# Tuning a nanobody against a helical face of BolA

The target is BolA from a protostome: MPVLQSQVENKLRERLDPIFLKVEDFSDGCGFKYNIFIVSKQFEGQSLLQRQRLVNEILKEEMNDIHALTQKCVTPEQWEKMVAENPDLAKQDQVQKPSDSTKKCEFHQH

The starting nanobody is: EVQLLESGGGEVQPGGSLRLSCAASGFTLSDYISSWYRQAPGKQREWVSVIYRSGSTHYAESVKGRFTISRDNAKNTLYLQMSSLRAEDTAVYYCTSIRLGRYTGLIEGFYWGQGTLVTVKP

Here is the predicted structure of the unmutated complex.
């Protein structure tokens, strides 16, 4: 993984304590490009614009090296709604855990 | 043993009403996010309604004002009260329950019932 992606992930985890974080690298030859999806209780009571400004402030140093950033910032309740409508969003294979490689349970459908 | 057992489906005329029930065993329903889905013949399965752990609810636009999801925690049972039924409501209805990991936000448990058929005659 690029060092810049790890720096972005670490800052977001440290500052927002997200229950779900996905940072996708779609960089090409024109510099670093990321899609960021964050679920955090800290977004409660904030408008979409306020949430985006908070993330930009958190990443102000990393923004010097990022050519494109898109972000989706939701509360835990908004995340639950999204998952209820589309459970595929929350399947285990879609999140890389930086500190835990132990398999806990398998998702099964009858 | 974990189970979701649906009942209450049947045939009904347009404008009629039905109440679907989904009895949960092997887990506490109020700790889960529970939903109704439906699948009409030849169509993809679609989400209908959800009740969150808090008791808050949400509905697909196509059923708002006609369907009511509820949960009886003492009976560990999920309900879907359907009224003003239309031909396009004909489908097999499934109840589901999802548990999300507290620290991962990912599914740690996801259960389905076998379905109950609702037929609204044209």
């Amino acid at each position: 993984m690029p060092v810049l992606q790890s720096q972005v992930e670490n800052k977001l985890r440290e500052r927002l304590d997200p229950i779900f974080l996905k940072v996708e690298d779609f960089s090409d030859g024109c510099g670093f490009k990321y899609n960021i999806f964050i679920v955090s209780k800290q977004f409660e009571g904030q408008s979409l614009l306020q949430r985006q400004r908070l993330v930009n402030e958190i990443l102000k140093e990393e923004m010097n090296d990022i050519h494109a950033l898109t972000q989706k910032c939701v509360t835990p309740e908004q995340w639950e709604k999204m998952v209820a409508e589309n459970p595929d969003l929350a399947k285990q294979d879609q999140v890389q855990k930086p500190s835990d490689s132990t398999k806990k349970c398998e998702f099964h459908q009858h | 043993e974990v189970q979701l057992l649906e009942s209450g489906g049947g045939e009904v005329q347009p404008g009629g009403s039905l109440r679907l029930s989904c009895a949960a065993s092997g887990f506490t329903l109020s700790d889960y996010i529970s939903s109704w889905y439906r699948q009409a013949p030849g169509k993809q399965r679609e989400w209908v309604s959800v009740i969150y752990r808090s008791g808050s609810t949400h509905y697909a636009e196509s059923v708002k004002g006609r369907f009511t999801i509820s949960r009886d925690n003492a009976k560990n049972t999920l309900y879907l009260q359907m009224s003003s039924l239309r031909a396009e409501d004909t489908a097999v209805y499934y109840c589901t329950s999802i548990r999300l990991g507290r620290y991962t936000g990912l599914i740690e448990g996801f259960y389905w019932g076998q379905g109950t058929l609702v037929t609204v005659k044209p």

All structures and binding effects here come from a structure prediction model, not from laboratory measurement.

The site centres on a helical stretch of BolA, where charged Glu77, Glu80, Lys81 and Glu85 lie alongside nonpolar Trp79, Val83, Ala84, Pro87 and Ala90. The nanobody's CDR1 and CDR2 meet Glu80, Lys81 and Ala84, while its framework residues Tyr37 and Trp47 reach Ala84 and Glu85. CDR3 covers Val83, Pro87 and Ala90, extending to Gln92 in a target loop and to Ile19 and Phe20 on a strand.

Each round substitutes nanobody residues in the baseline, meaning the best design so far.

## Round 1: I33A

I33A has a clear predicted consequence for complex formation: a loss. Ile33 in CDR1 rests against the target's Glu80, and with alanine there the model cannot place the nanobody reliably. This starting interface may depend on the packing that the longer side chain supplies. Ile33 stays.

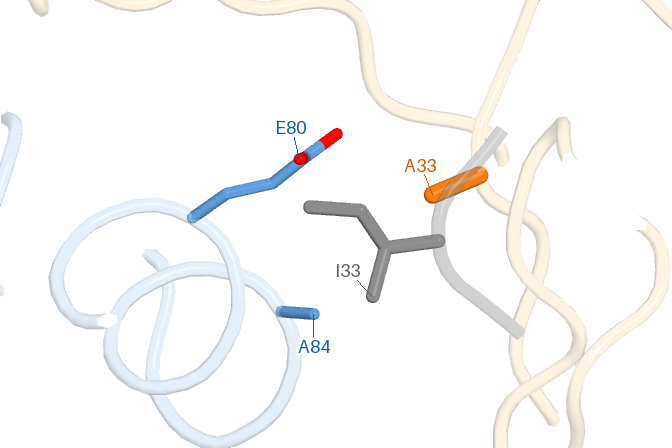
I33A beside target Glu80 and Ala84, with the old side chain in gray, the new one in orange and target residues in blue. Here and below, any dashes link polar atoms that lie close in one sampled model; the discussion ignores those that don't recur across predictions.

## Round 2: V50L and F110L

The outcome of V50L with F110L is a predicted gain in binding. In CDR2, Val50 touches only the target's Ala84, whereas the longer leucine also reaches Lys81. In CDR3, Phe110 lies against the target's Pro87, which Leu110 merely grazes.

Elsewhere on the nanobody, Tyr37 gains a hydrogen bond to the backbone of Glu85, and Tyr52 leaves Glu80 and Lys81 to sit against Glu77 and bond to its backbone. The benefit may come from this wider adjustment, and I cannot assign it to either substitution. Both enter the baseline.

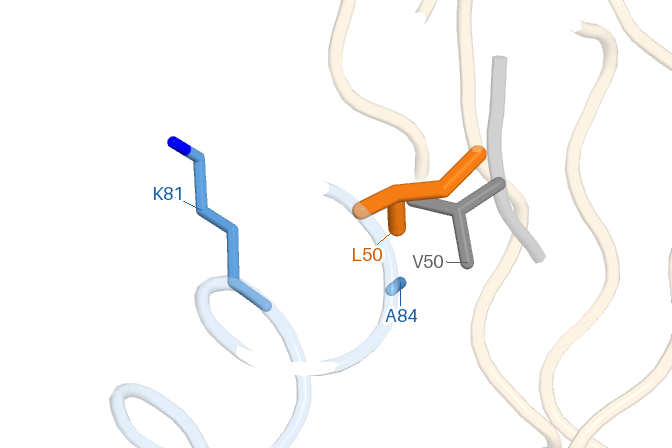
V50L with target Lys81 and Ala84.

## Round 3: Y52L

As I read the prediction, Y52L is a gain for binding. This CDR2 position gives up tyrosine's hydrogen bond to the target's Glu77 backbone, but leucine nestles against both Glu77 and Glu80. The nanobody's Ser54 also acquires a hydrogen bond to Glu77. A smaller side chain plausibly fits the glutamates' methylene groups better and lets the serine approach. Leu52 is carried forward.

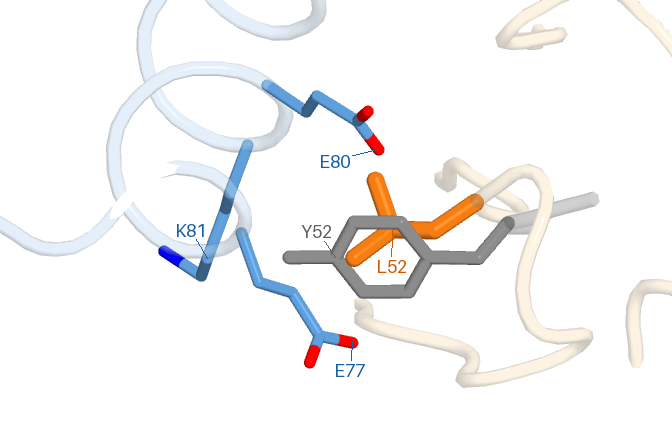
Y52L with target Glu77, Glu80 and Lys81.

## Round 4: L100D

Here L100D is under evaluation, and the result is predicted to bind far more loosely than the baseline. Leu100 in CDR3 leans on the target's Glu80 and Val83; with aspartate, no dependable complex emerges. The likely trouble is that a carboxylate both removes nonpolar cover from Val83 and repels Glu80. Leu100 is retained.

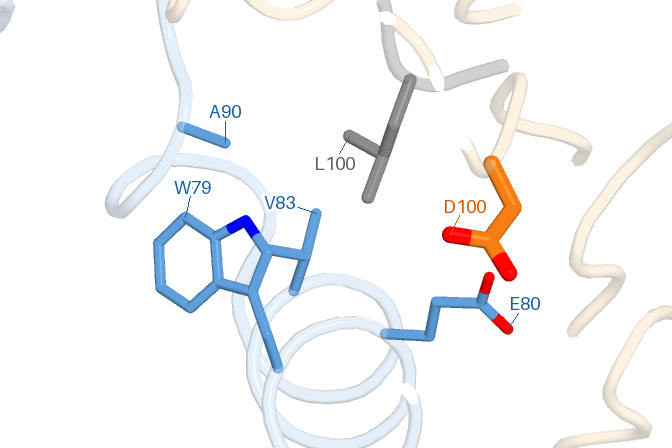
L100D laid onto the earlier design's pose, with target Trp79, Glu80, Val83 and Ala90.

## Round 5: I33A

On the present baseline, I33A makes essentially no difference to predicted complex formation. Alanine keeps isoleucine's contact with the target's Glu80, and the nanobody adds packing elsewhere: Leu52 against Lys81, Arg53 against Glu80 and Ile98 against Ala84.

The same substitution is costly in round 1, so the intervening changes seem to make the interface less reliant on Ile33. With nothing gained, the baseline stands.

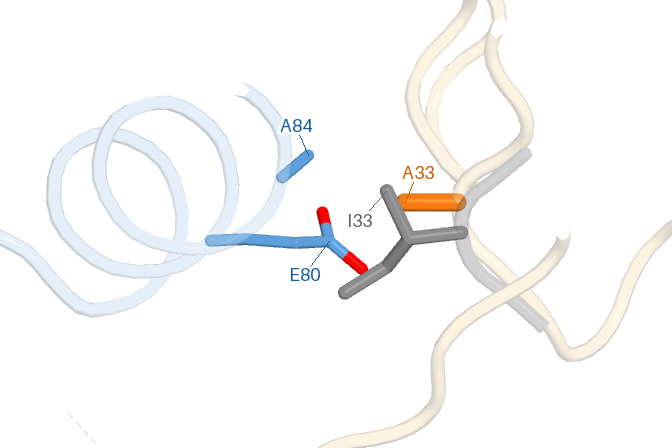
I33A with target Glu80 and Ala84.

## Round 6: T104M and I107F

The outcome of T104M with I107F is a large predicted loss of binding. Of these CDR3 residues, Thr104 only brushes the target's Ile19 and Phe20. Ile107 is deeply involved, fitting against Val83, Pro87 and Ala90 while its backbone hydrogen-bonds to Ala90 and Gln92.

The variant has no convincing docked position. I suspect that a rigid phenyl ring disturbs this close fit, although the methionine could also be responsible. Neither is kept.

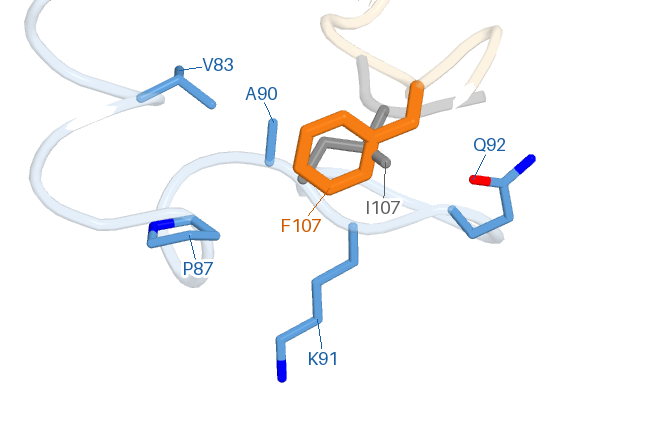
I107F with target Val83, Pro87, Ala90, Lys91 and Gln92.

## Round 7: T104A

The way I see it, T104A is a loss for modelled binding. Threonine and alanine both make only glancing contact with the target's Ile19 and Phe20, so the contacts do not explain the result. Threonine might help shape CDR3, but that is conjecture. Thr104 remains.

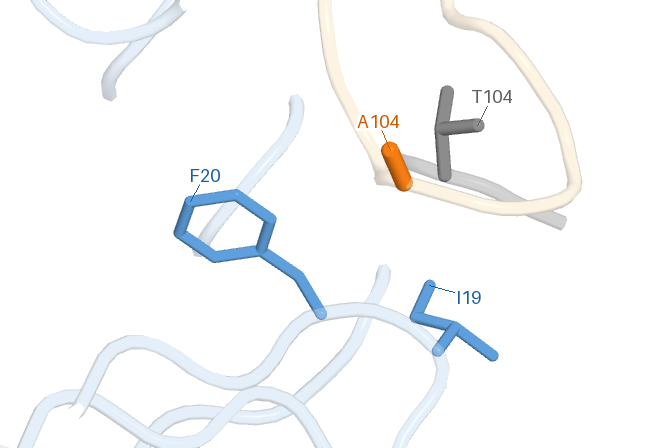
T104A with target Ile19 and Phe20.

## Round 8: I33R, H58Y and G101Y

This round evaluates I33R, H58Y and G101Y together, and the variant is expected to be a much looser binder. In the baseline, Ile33 meets the target's Glu80, His58 in CDR2 meets Lys81, and Gly101 in CDR3 has no consistent partner.

After the change, the model settles on no trustworthy arrangement. Arginine could in principle pair with Glu80, but its long, charged side chain may be hard to accommodate, and replacing glycine could restrict the loop. The effects cannot be separated, and all three substitutions are dropped.

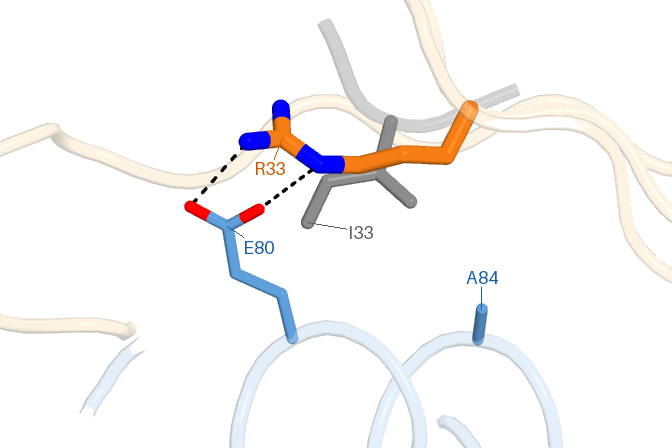
I33R with target Glu80 and Ala84.

## Round 9: I33N and H58G

I33N with H58G leaves computed complex formation about where it is. Asn33 replaces isoleucine's packing with a hydrogen bond to the target's Glu80. Gly58 loses histidine's contact with Lys81, which the nanobody's Leu52 now touches, and Ser54 loses its bond to Glu77. Gains and losses may simply balance. A neutral polar residue appears tolerable at position 33 in this setting, but the baseline is unchanged.

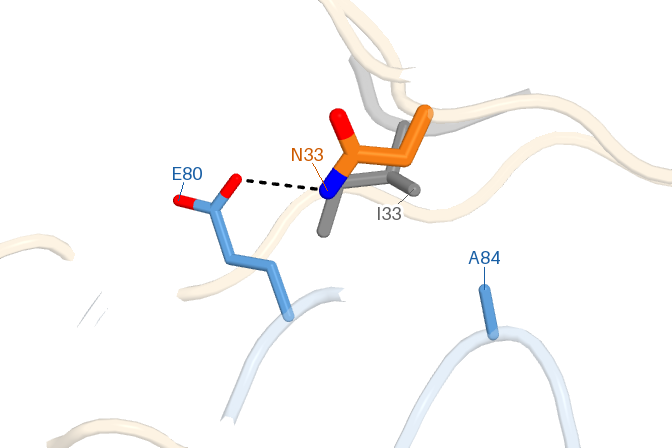
I33N with target Glu80 and Ala84.

## Round 10: I33F, L50V and H58Y

The outcome of I33F, L50V and H58Y is a gain in predicted binding. Where Ile33 reaches only the target's Glu80, phenylalanine spreads across Glu80, Val83 and Ala84. Returning position 50 to valine keeps the Ala84 contact but releases Lys81 and Glu85, while Tyr58 lies against Lys81 as histidine does. The nanobody's Ser56 gains a hydrogen bond to Glu77, and its Leu100 comes off Val83.

Broader cover of the helix's nonpolar patch by Phe33 is an appealing explanation, though no variant isolates it. All three substitutions join the baseline.

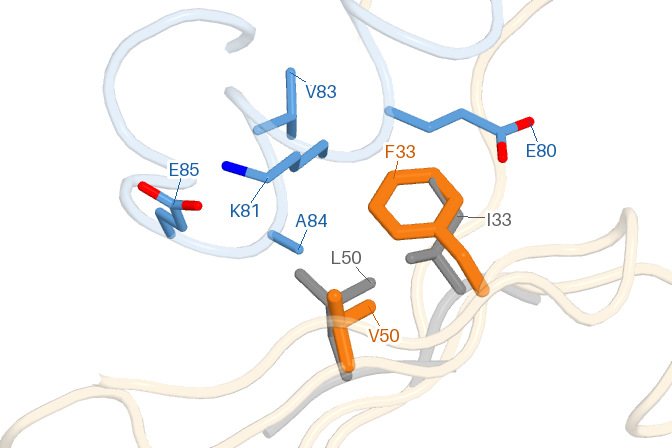
I33F and L50V with target Glu80, Lys81, Val83, Ala84 and Glu85.

## Round 11: S35W and R53H

I read S35W with R53H as a severe loss for predicted binding. Ser35 in CDR1 just skims the target's Ala84, whereas Arg53 in CDR2 lies along Glu80 and forms a salt bridge with it. The variant cannot be docked with confidence. Histidine is shorter and mostly neutral, so it probably forfeits the bridge, and tryptophan may not fit where serine sits. Either could suffice, and neither is adopted.

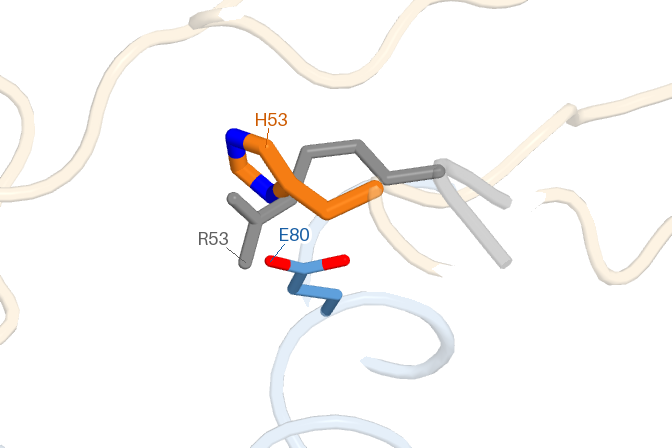
R53H with target Glu80.

## Round 12: F33K and L52N

With F33K and L52N under test, the nanobody is modelled as a far looser binder than the baseline. Phe33 covers the target's Glu80, Val83 and Ala84, and Leu52 rests on Glu77 and Glu80. Their replacements yield no reliable binding mode. Although lysine and asparagine look like natural partners for glutamates, any polar pairing apparently fails to repay the lost hydrophobic packing. The baseline holds.

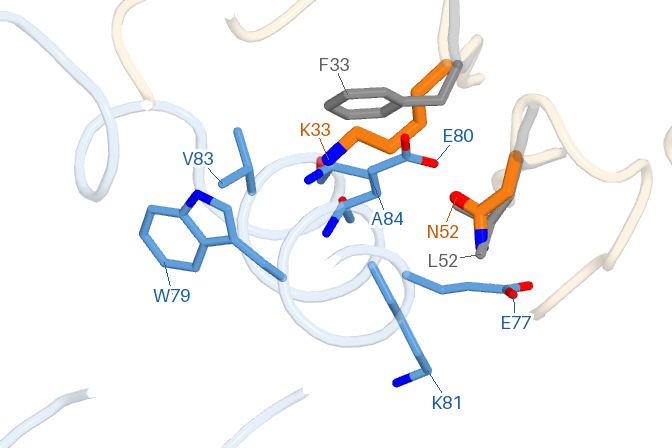
F33K and L52N laid onto the earlier design's pose, with target Glu77, Trp79, Glu80, Lys81, Val83 and Ala84.

## Round 13: L52F

For L52F, the computed consequence for complex formation is a loss. Leucine contacts the target's Glu77 and Glu80, but phenylalanine shifts to Glu80 and Lys81, and the nanobody's Ser54 and Ser56 both lose their hydrogen bonds to Glu77. Together with the tyrosine in round 3, this suggests that an aromatic ring here keeps the serines from engaging. Leu52 stays.

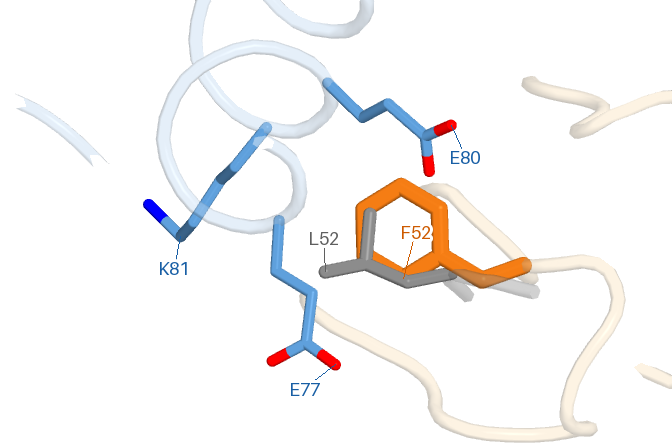
L52F with target Glu77, Glu80 and Lys81.

## Round 14: F33K

The outcome of F33K alone is a large loss of predicted binding. Without the ring over the target's Glu80, Val83 and Ala84, the model finds no credible placement, so lysine is damaging even with Leu52 intact. Since alanine and asparagine can be tolerated on an earlier baseline, I suspect that burying a charge near Val83 and Ala84 adds to the cost of lost packing. Phe33 is retained.

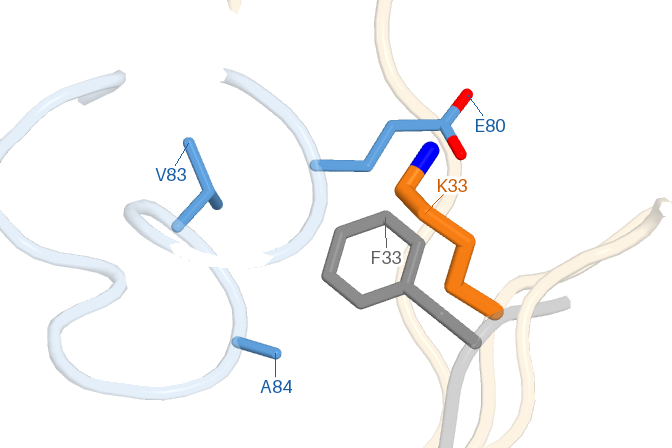
F33K with target Glu80, Val83 and Ala84.

## Round 15: V50L and T104V

To my eye, V50L with T104V is a major loss for modelled binding. Leu50 again adds the target's Lys81 to its Ala84 contact, and Val104, like threonine, hardly meets Ile19 and Phe20. Meanwhile, the nanobody's Leu52 loses contact with Glu80, and Ser56 loses its bond to Glu77.

Leucine is part of the gain in round 2, but may crowd CDR2 now that Phe33 and Tyr58 are present. Alternatively, Thr104's hydroxyl may matter, which would agree with round 7. Neither substitution is carried forward.

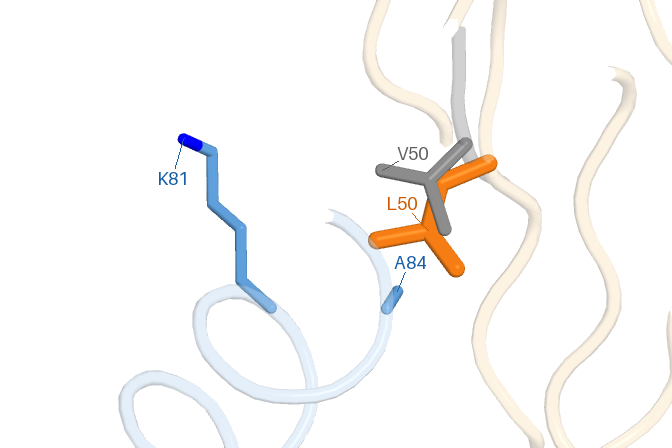
V50L with target Lys81 and Ala84.

## Round 16: S56Y and I98F

The pair evaluated here is S56Y and I98F, and the prediction is a looser binder. In CDR2, Tyr56 scarcely reaches the target's Glu77, to which serine hydrogen-bonds. In CDR3, Phe98 keeps isoleucine's contact with Pro87 but loses Val83. The nanobody's Tyr37 also loses its bond to the Glu85 backbone. Both rings seem to fit less well than the smaller residues, though their shares of the loss are unknown. The baseline stands.

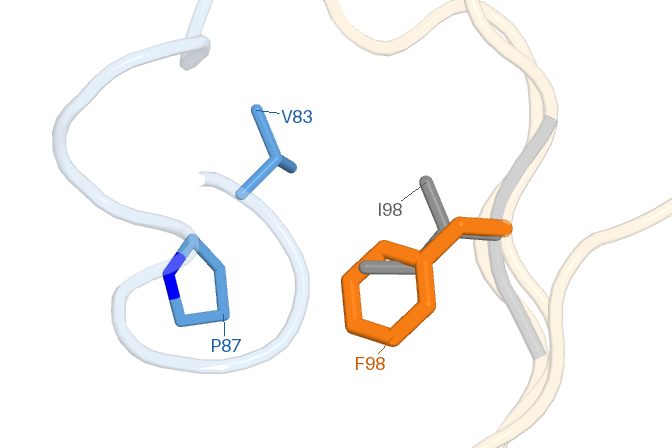
I98F with target Val83 and Pro87.

## The resulting design

The best design overall is the one from round 10: EVQLLESGGGEVQPGGSLRLSCAASGFTLSDYFSSWYRQAPGKQREWVSVILRSGSTYYAESVKGRFTISRDNAKNTLYLQMSSLRAEDTAVYYCTSIRLGRYTGLIEGLYWGQGTLVTVKP

It differs from the start by I33F, Y52L, H58Y and F110L, with position 50 back at valine. Its predicted binding is far better than the starting nanobody's, although confidence in the modelled interface is only moderate.

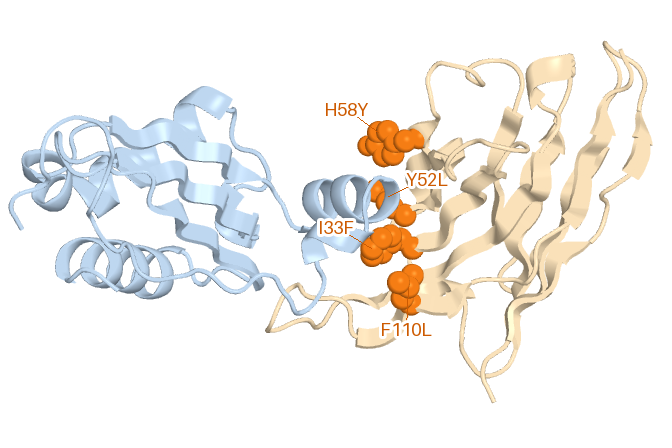
The final complex, with BolA in pale blue, the nanobody in pale orange and the side chains that differ from the start as orange spheres.

## What BolA wants from a binder

The predictions favor hydrophobic cover over the target's helical face. In the best design, the nanobody's Phe33 spans Glu80, Val83 and Ala84, with compact Val50 also on Ala84 and Tyr58 against Lys81. CDR3 supplies branched aliphatic side chains: Ile98 and Ile107 on Val83 and Pro87, Leu100 on Trp79, and Leu106 on Phe20 and Ala90.

Polar contacts complete the favored interface. The nanobody's Arg53 forms a salt bridge with Glu80, while small Ser54 and Ser56 hydrogen-bond to Glu77, an arrangement seen with leucine at position 52. Its Tyr37, Gly105 and Ile107 bond to the target's backbone, and Thr104 is worth keeping despite its faint contact.

The predictions argue against lysine, and possibly arginine, at nanobody position 33, aspartate at 100 and aromatic rings at 52. Bulky aromatics at 35, 56, 98, 101 and 107 are also suspect, though each appears only alongside other substitutions. Despite the site's many glutamates, the models favor well-fitted nonpolar packing with a few precisely placed polar partners.